# Designing a nanobody against a phytocyanin domain

The target is a phytocyanin domain-containing protein from Chenopodiaceae.

Target sequence: MSKALLYRMLLVMGLVQSIYGHQVYRVGDEQGWNPNVDYKAWSAGKTFHLGDVLEFNYKEGLEVQEVTAKNFEACNNDNVIFEDHTGKTFIPLRCTGSHYFTCGVYNYCKEGMKLNITVT

Starting nanobody, numbered sequentially along the chain: QVQLVETGGGLVQPGGSLKLSCAASGSTFGIAIMGWYRQAPGKQRELVATMTKGGPSYSEDSVKGRFTISRDNAKNTVYLQMNSLKPEDTAVYYCNAPAYGRAREDYWGQGTQVTVSS

The two are predicted to dock like this:
């Protein structure tokens, strides 16, 4: 059995397990990731666990960044943990604790385009 | 594509120590989380520890206090220091890195065997 075939088989099994055992959250639901959504309200009542996935959908020219707590509070774009600007971003939740997400373009972070969740 | 290569496995006595390394190569931009899973014979693969590029980490309760995950971001390398090893730690240890921005695809190493026996 080739390494590539084995790798593909392992990926399929992992995807099936994720579907049955873990959730994909569309951040902002139908409104997606944009400056006009109340993300505190969106995240309220949701319980995020290891293995869950965040899905960010956003217009071209915007972005999603994972940042530190300090940079989240300050809306500072220095030394981000991760960033993507492709318009659709999956963020797997593989560490417990607080996770912080912002948009680093324009003044959108200060205008509320930011999300803080806790993973248990 | 990202390739993950584990090293550092072997046979040790109970109470012994091993340090696993996993080097990532290829298109490693945006690897924000790296981690270790393990699979014992007849068991499901289980999470052992993960670490974000920014520093926060997680370890499963069964290894807390005994295993320490660390990483060298400049080398795209993650380590697992395993102390006070027990026979129940015997498993193949796999390096893992989720592919952010993809349809939940993960990259996996080929695994390294850790055997703890007297």
């Amino acid at each position: 059995m080739s390494k590539a075939l084995l790798y593909r088989m392992l990926l399929v099994m992992g995807l099936v397990q994720s579907i049955y055992g873990h959730q994909v959250y569309r951040v902002g639901d139908e409104q997606g990731w944009n400056p006009n959504v109340d993300y505190k309200a969106w995240s309220a009542g949701k319980t995020f666990h290891l293995g869950d996935v965040l899905e960010f959908n956003y217009k071209e020219g915007l972005e999603v960044q994972e940042v530190t707590a300090k940079n989240f509070e300050a809306c500072n774009n220095d030394n981000v943990i991760f960033e993507d600007h492709t318009g659709k971003t999956f963020i797997p939740l593989r560490c417990t604790g607080s996770h912080y997400f912002t948009c680093g373009v324009y003044n959108y972070c200060k205008e509320g385009m930011k999300l803080n969740i806790t993973v248990t | 594509q990202v390739q993950l290569v584990e090293t550092g496995g072997g046979l040790v006595q109970p109470g012994g120590s091993l340090k696993l390394s996993c080097a990532a190569s290829g298109s490693t931009f945006g690897i924000a989380i790296m981690g270790w899973y393990r699979q014992a014979p007849g068991k499901q693969r289980e999470l052992v520890a993960t670490m974000t590029k920014g520093g926060p980490s997680y370890s499963e309760d069964s290894v807390k206090g005994r295993f320490t995950i660390s990483r060298d971001n400049a080398k795209n390398t993650v380590y697992l220091q395993m102390n006070s090893l027990k026979p129940e730690d015997t498993a193949v240890y796999y390096c893992n890195a989720p592919a952010y921005g993809r349809a939940r695809e993960d990259y996996w190493g080929q695994g390294t065997q850790v055997t703890v026996s007297s």

All structures here are computed, and every effect on binding is an estimate that no experiment has tested.

## 1. Phe29Tyr

The starting nanobody is our first baseline, the design against which a variant is judged. Its Phe29, in CDR1, has no consistent contact with the target, and Phe29Tyr adds a hydroxyl to the ring.

The modeled complex suggests that binding is essentially unchanged. Tyr29 finds no lasting partner either, so the hydroxyl probably has little to contribute. We keep the baseline.

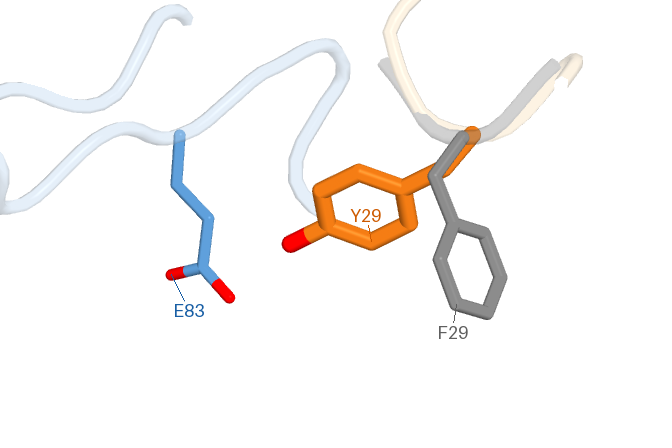
Phe29Tyr near target Glu83, with the old side chain gray, the new one orange and target residues blue, as in all the close-ups. Dashes in these pictures mark polar contacts in a single prediction; some don't hold up in repeat predictions, and the text doesn't count them.

## 2. Tyr100Asp and Gly101Ala

Both positions lie in CDR3. Tyr100 packs against the target's Phe82, Ile91 and Pro92, while Gly101 hydrogen-bonds to target Phe90, backbone to backbone.

For this pair, the predicted verdict is strongly unfavorable, and the baseline stays. No reliable binding pose emerges. Aspartate would bring a charge to a hydrophobic patch, and alanine could crowd the backbone pairing, but we cannot separate the two effects.

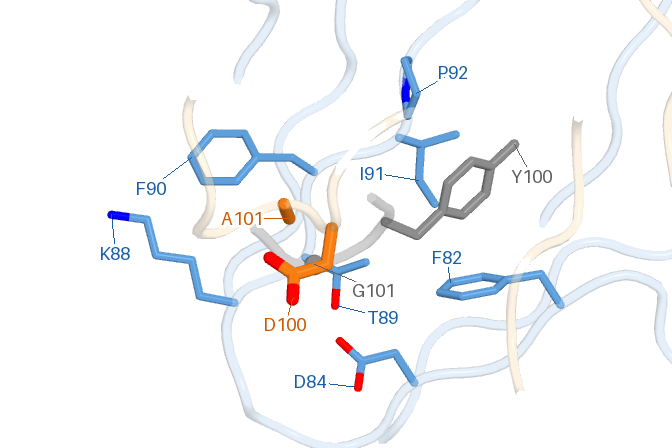
Tyr100Asp and Gly101Ala laid onto the baseline pose, with target residues including Phe82, Phe90, Ile91 and Pro92.

## 3. Tyr100Leu

Here only Tyr100 changes, exchanging the ring that rests on target Phe82, Ile91 and Pro92 for an aliphatic side chain.

Predicted affinity holds at about the baseline level. Leu100 still reaches Phe82 and Pro92, though no longer Ile91. This suggests that hydrophobic bulk can do the job without an aromatic ring. With no gain, we keep tyrosine.

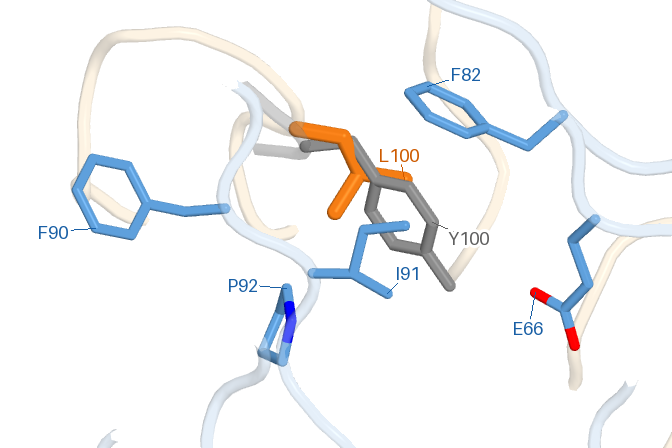
Tyr100Leu beside target Glu66, Phe82, Phe90, Ile91 and Pro92.

## 4. Arg104Val

Arg104, in CDR3, lies against the target's Val53 and Phe90. Valine is shorter and uncharged.

As I read the model, Arg104Val makes little difference to binding. Val104 keeps the contact with Val53 and trades Phe90 for Pro92. The arginine probably serves mainly as a packing surface, with its charge of little importance. The baseline is unchanged.

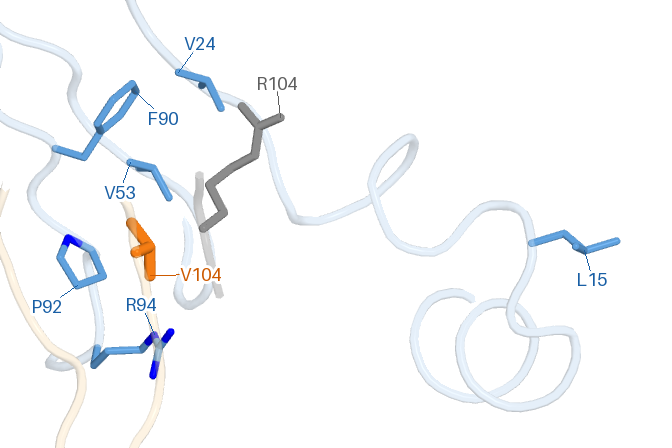
Arg104Val with target residues including Val53, Phe90, Pro92 and Arg94.

## 5. Tyr58His and Asp106Glu

Tyr58, in CDR2, sits against the target's Leu50, Cys95 and Thr96. Asp106, in CDR3, forms a salt bridge with target Arg94.

Taken together, these mutations are predicted to help binding greatly, and both enter the new baseline. His58 preserves the packing and adds a hydrogen bond to Thr96, while Glu106 keeps the salt bridge. The ring nitrogens of histidine may be better placed for a polar partner than the distant hydroxyl of tyrosine, and glutamate offers the same charge with more reach. This comparison alone cannot divide the credit.

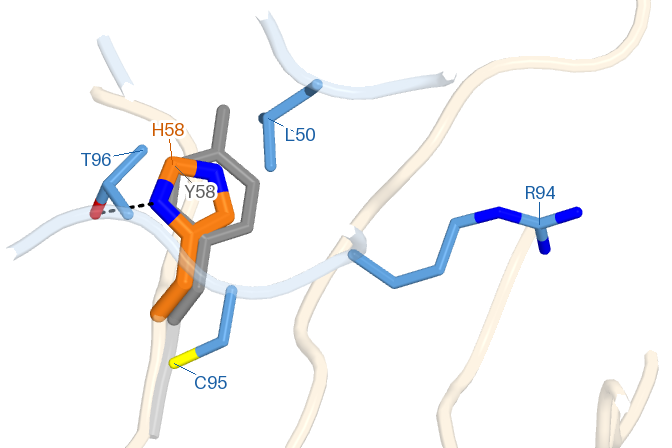
Tyr58His among target Leu50, Arg94, Cys95 and Thr96.

## 6. Thr50Arg and Tyr100Val

The binder's Thr50, in CDR2, packs against target Arg94 and hydrogen-bonds to its backbone. In the current baseline, Tyr100 also hydrogen-bonds to target Glu66 while covering Phe82, Ile91 and Pro92.

Modeling suggests that the pair loosens binding severely, so neither mutation is kept. The variant cannot be placed on the target with confidence. Arg50 would set a bulky positive group beside Arg94, and valine may be too short to cover the patch that leucine reached. Either could be responsible.

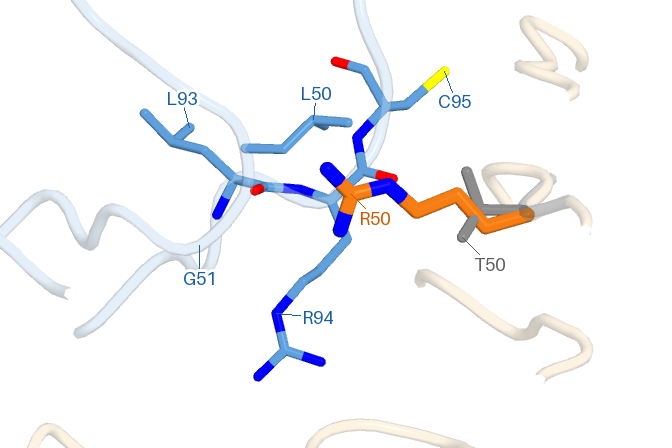
Thr50Arg laid onto the baseline pose, near target Leu50, Leu93, Arg94 and Cys95.

## 7. Pro56Trp

Pro56, in CDR2, only grazes the target's Cys95. Tryptophan puts a large aromatic group in its place.

The computed verdict on Pro56Trp is neutral. However, the nanobody adopts a different pose, in which Trp56 meets the target's Pro35, Lys59, Leu62 and Tyr108. These contacts belong to another arrangement, so we cannot count them as additions to the existing interface. The baseline retains proline.

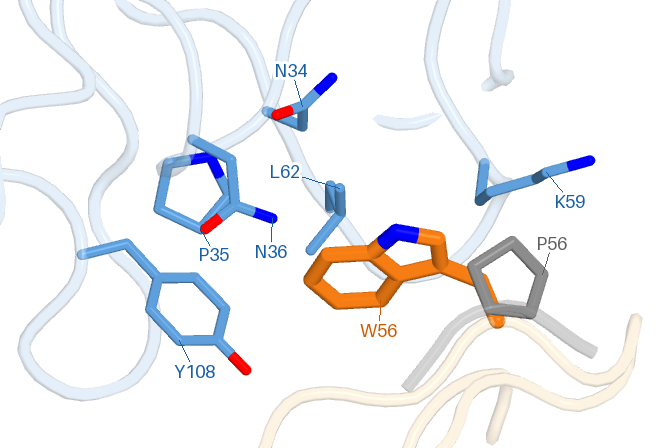
Pro56Trp with the old binder laid onto the new pose, near target residues including Pro35, Lys59, Leu62 and Tyr108.

## 8. Glu106Gln

Glu106 forms the salt bridge to target Arg94. Glutamine has nearly the same shape but no charge.

Relative to the baseline, predicted affinity falls sharply. Gln106 has no stable contact with the target, and the pose changes. Since aspartate and glutamate both form the bridge, the negative charge appears to be what anchors this position. Glu106 stays.

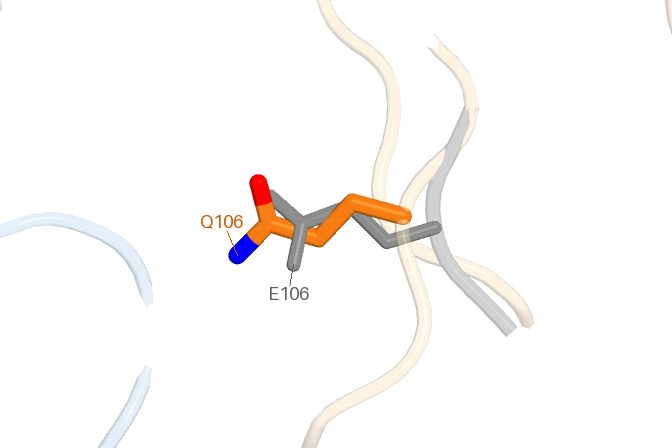
Glu106Gln with the old binder laid onto the new pose, and no target residue close enough to be drawn.

## 9. Pro98Leu and Arg104Lys

Pro98, in CDR3, nestles against the target's Pro92 and Arg94. Arg104 rests on target Phe90 in this baseline.

I read the prediction as a large loss for binding, and we keep neither mutation. The model gives no dependable pose. Position 104 accepted valine earlier, so suspicion falls on Pro98Leu, which removes a backbone constraint and adds bulk. The two mutations are not separated, however, so this remains an inference.

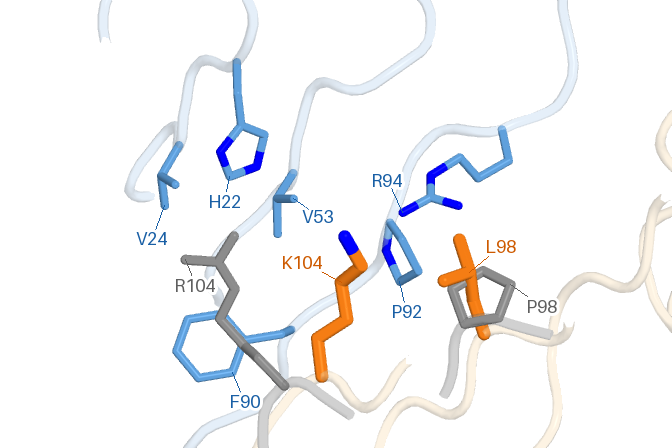
Pro98Leu and Arg104Lys laid onto the baseline pose, with target residues including Val53, Phe90, Pro92 and Arg94.

## 10. Tyr100Pro and Arg104Met

Tyr100 packs on target Phe82, Ile91 and Pro92 and hydrogen-bonds to Glu66, while Arg104 touches target Phe90. Both replacements are nonpolar.

This combination is expected to hurt binding, and the baseline stands. Pro100 keeps the hydrophobic contacts but loses the hydrogen bond. Met104 packs on Val53, Phe90 and Pro92, and the binder's Arg102 now touches target Thr86.

Notice that broader contact does not guarantee a better design. The missing bond may matter, although leucine could not make it either and matched the starting design. Proline may also strain the loop, and we cannot exclude a cost from methionine.

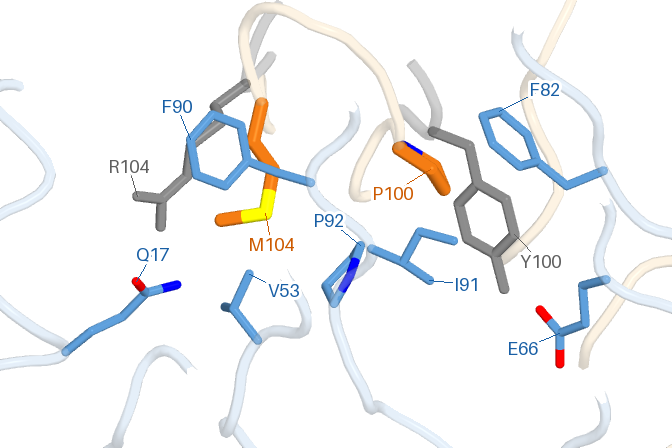
Tyr100Pro and Arg104Met with target residues including Val53, Glu66, Phe82, Phe90, Ile91 and Pro92.

## 11. Gly101Val

Gly101 pairs its backbone with that of target Phe90. Valine introduces a branched side chain at this position.

The modeling points to far weaker binding, with no convincing pose, so glycine stays. Close approach to the target strand probably requires the small size or backbone freedom of glycine. That reading also fits variant 2, which carried alanine here.

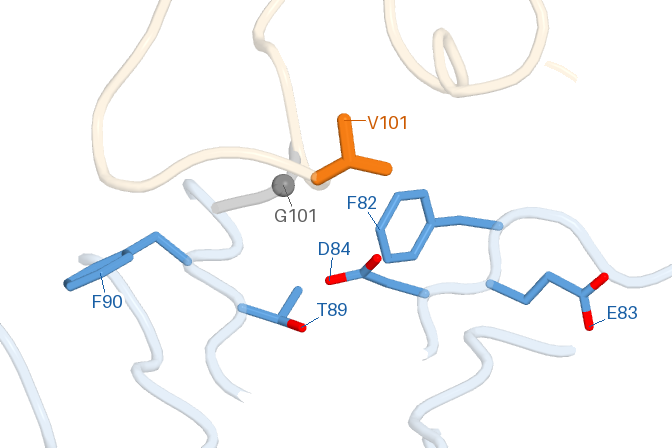
Gly101Val near target Phe82, Glu83, Asp84, Thr89 and Phe90.

## 12. Ala99Tyr

Ala99, in CDR3, lightly brushes the target's Phe90 and Pro92. Tyrosine is much larger.

For Ala99Tyr, the predicted verdict is unfavorable, and it is not carried forward. Tyr99 only skims Phe90. The binder's Arg102 gains a contact with target Lys88, but Tyr100 loses its hydrogen bond to Glu66. The ring seems to shift the loop without finding useful packing of its own.

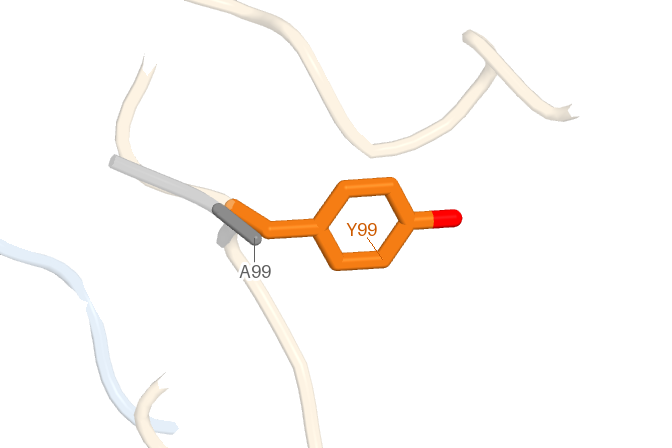
Ala99Tyr, with no target residue close enough to be drawn.

## 13. Pro98Asp

Pro98 packs against target Pro92 and Arg94. This single mutation places a negative charge near that arginine.

Computed affinity drops far below the baseline, and no credible pose is found. A nearby opposite charge is evidently no assurance of a salt bridge. As with leucine in variant 9, the likely problem is the loss of a compact ring that both packs and shapes CDR3. We keep proline.

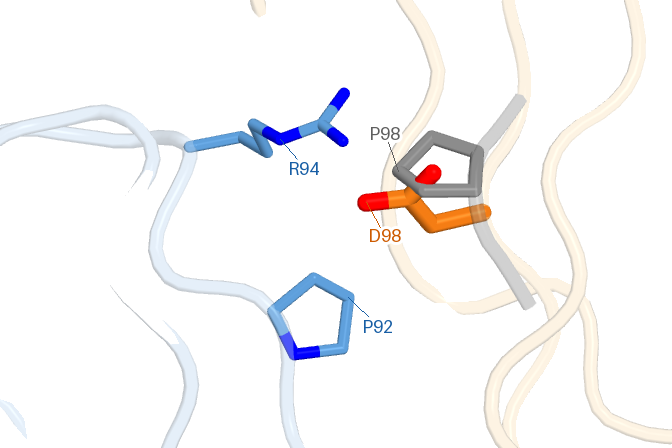
Pro98Asp laid onto the baseline pose, beside target Pro92 and Arg94.

## 14. Pro98Arg and Tyr100Arg

Pro98 contacts target Pro92 and Arg94, and Tyr100 contacts target Glu66, Phe82, Ile91 and Pro92. Both become long, positively charged residues.

The prediction here is a major loss for binding, leaving the baseline in place. The pose is again unresolved. Arg98 could repel Arg94, and Arg100 would bring charge to a largely nonpolar patch. Because replacing Pro98 alone was already very costly, we learn little about position 100.

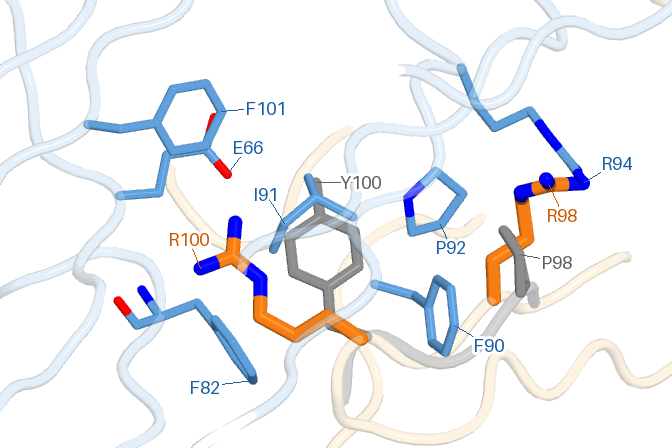
Pro98Arg and Tyr100Arg laid onto the baseline pose, with target residues including Glu66, Phe82, Ile91, Pro92 and Arg94.

## 15. Gly54His

Gly54, in CDR2, makes only marginal contact with target Ile81. Histidine adds a ring where there was no side chain.

This mutation is predicted to hurt binding badly, and it is dropped. Yet His54 packs on Ile81, the binder's Ala32 gains contact with target Phe82, and its Tyr37 hydrogen-bonds to target Arg94. These contacts do not explain the loss. One possibility is that the CDR2 turn needs the flexibility of glycine.

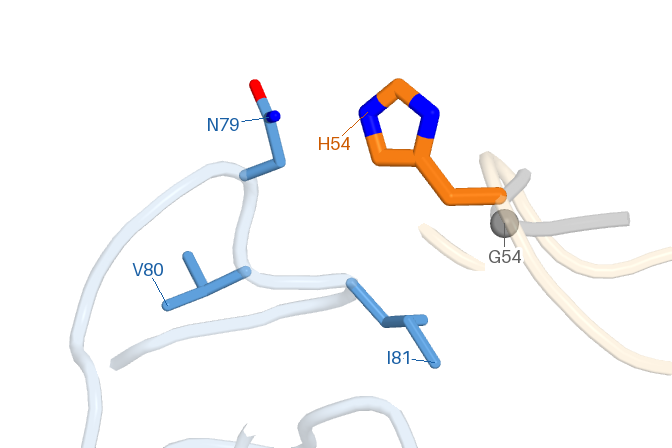
Gly54His beside target Asn79, Val80 and Ile81.

## 16. Ile33Val

Ile33, in CDR1, packs against target Arg94. Valine keeps the branching and is one carbon smaller.

The modeled complex suggests that Ile33Val tightens binding, and this variant becomes the baseline. Val33 still packs on Arg94, so the contacts offer no clear explanation. Perhaps the smaller side chain lets the arginine settle more comfortably among its other partners.

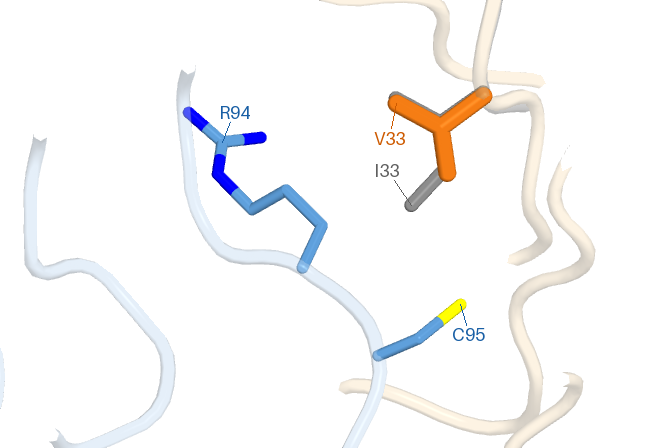
Ile33Val next to target Arg94 and Cys95.

## 17. His58Tyr

His58 packs on target Leu50, Cys95 and Thr96 and hydrogen-bonds to Thr96. His58Tyr restores the starting residue while leaving Val33 and Glu106 in place.

The computed verdict on this reversal is unfavorable, so histidine stays. Tyr58 touches the same residues but lacks the hydrogen bond. This isolates a benefit of histidine, probably through that bond, though it does not tell us how much Asp106Glu contributed in variant 5.

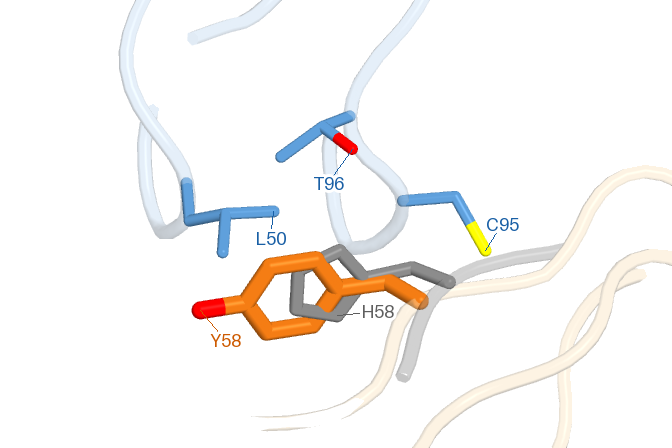
His58Tyr among target Leu50, Cys95 and Thr96.

## What this target wants from a binder

The best design is variant 16, carrying Ile33Val, Tyr58His and Asp106Glu. It is predicted to bind far better than the starting nanobody, and its interface is modeled with moderate confidence.

Final sequence: QVQLVETGGGLVQPGGSLKLSCAASGSTFGIAVMGWYRQAPGKQRELVATMTKGGPSHSEDSVKGRFTISRDNAKNTVYLQMNSLKPEDTAVYYCNAPAYGRAREEYWGQGTQVTVSS

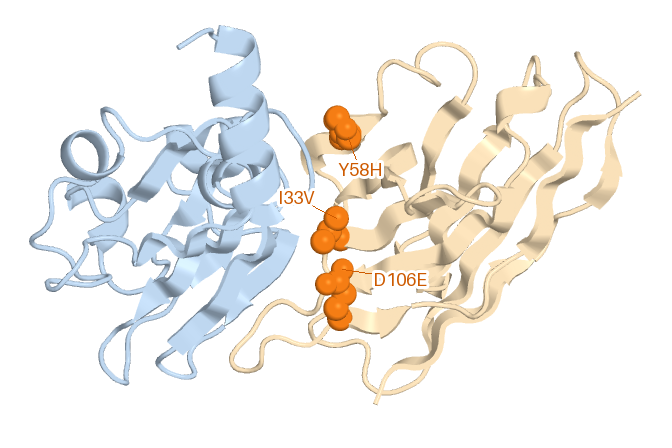
The whole final complex, with the target pale blue, the binder pale orange and the side chains that differ from the start as orange spheres.

The modeled interface centers on the target's loop residue Arg94. The binder's Val33, Thr50 and Pro98 pack around it, Thr50 hydrogen-bonds to its backbone, Asn96 supplies another hydrogen bond, and Glu106 forms the salt bridge. The predictions favor an acidic residue at 106, valine over isoleucine at 33, and proline at 98.

Nearby, the target's Leu50, Cys95 and Thr96 receive CDR2, with the binder's Thr52 resting on Cys95. At binder position 58, the predictions favor histidine, which can both pack and hydrogen-bond to Thr96.

The target strands bearing Phe82, Phe90, Ile91 and Pro92 receive CDR3. Here the models favor glycine at binder position 101 for backbone pairing and a sizable hydrophobic residue at 100. Tyrosine also reaches target Glu66, although leucine served about as well in the starting design. The binder's Arg102 adds a hydrogen bond to the backbone of target Thr86, while position 104 supplies packing and tolerates valine.

The predictions argue against neutralizing Glu106, replacing Pro98, or adding bulk at Gly54, Ala99 or Gly101. Charge at binder position 100 and arginine at 50 also look risky, though both appear only alongside other mutations. Overall, they favor small refinements of existing contacts over large side chains that reach for new ones.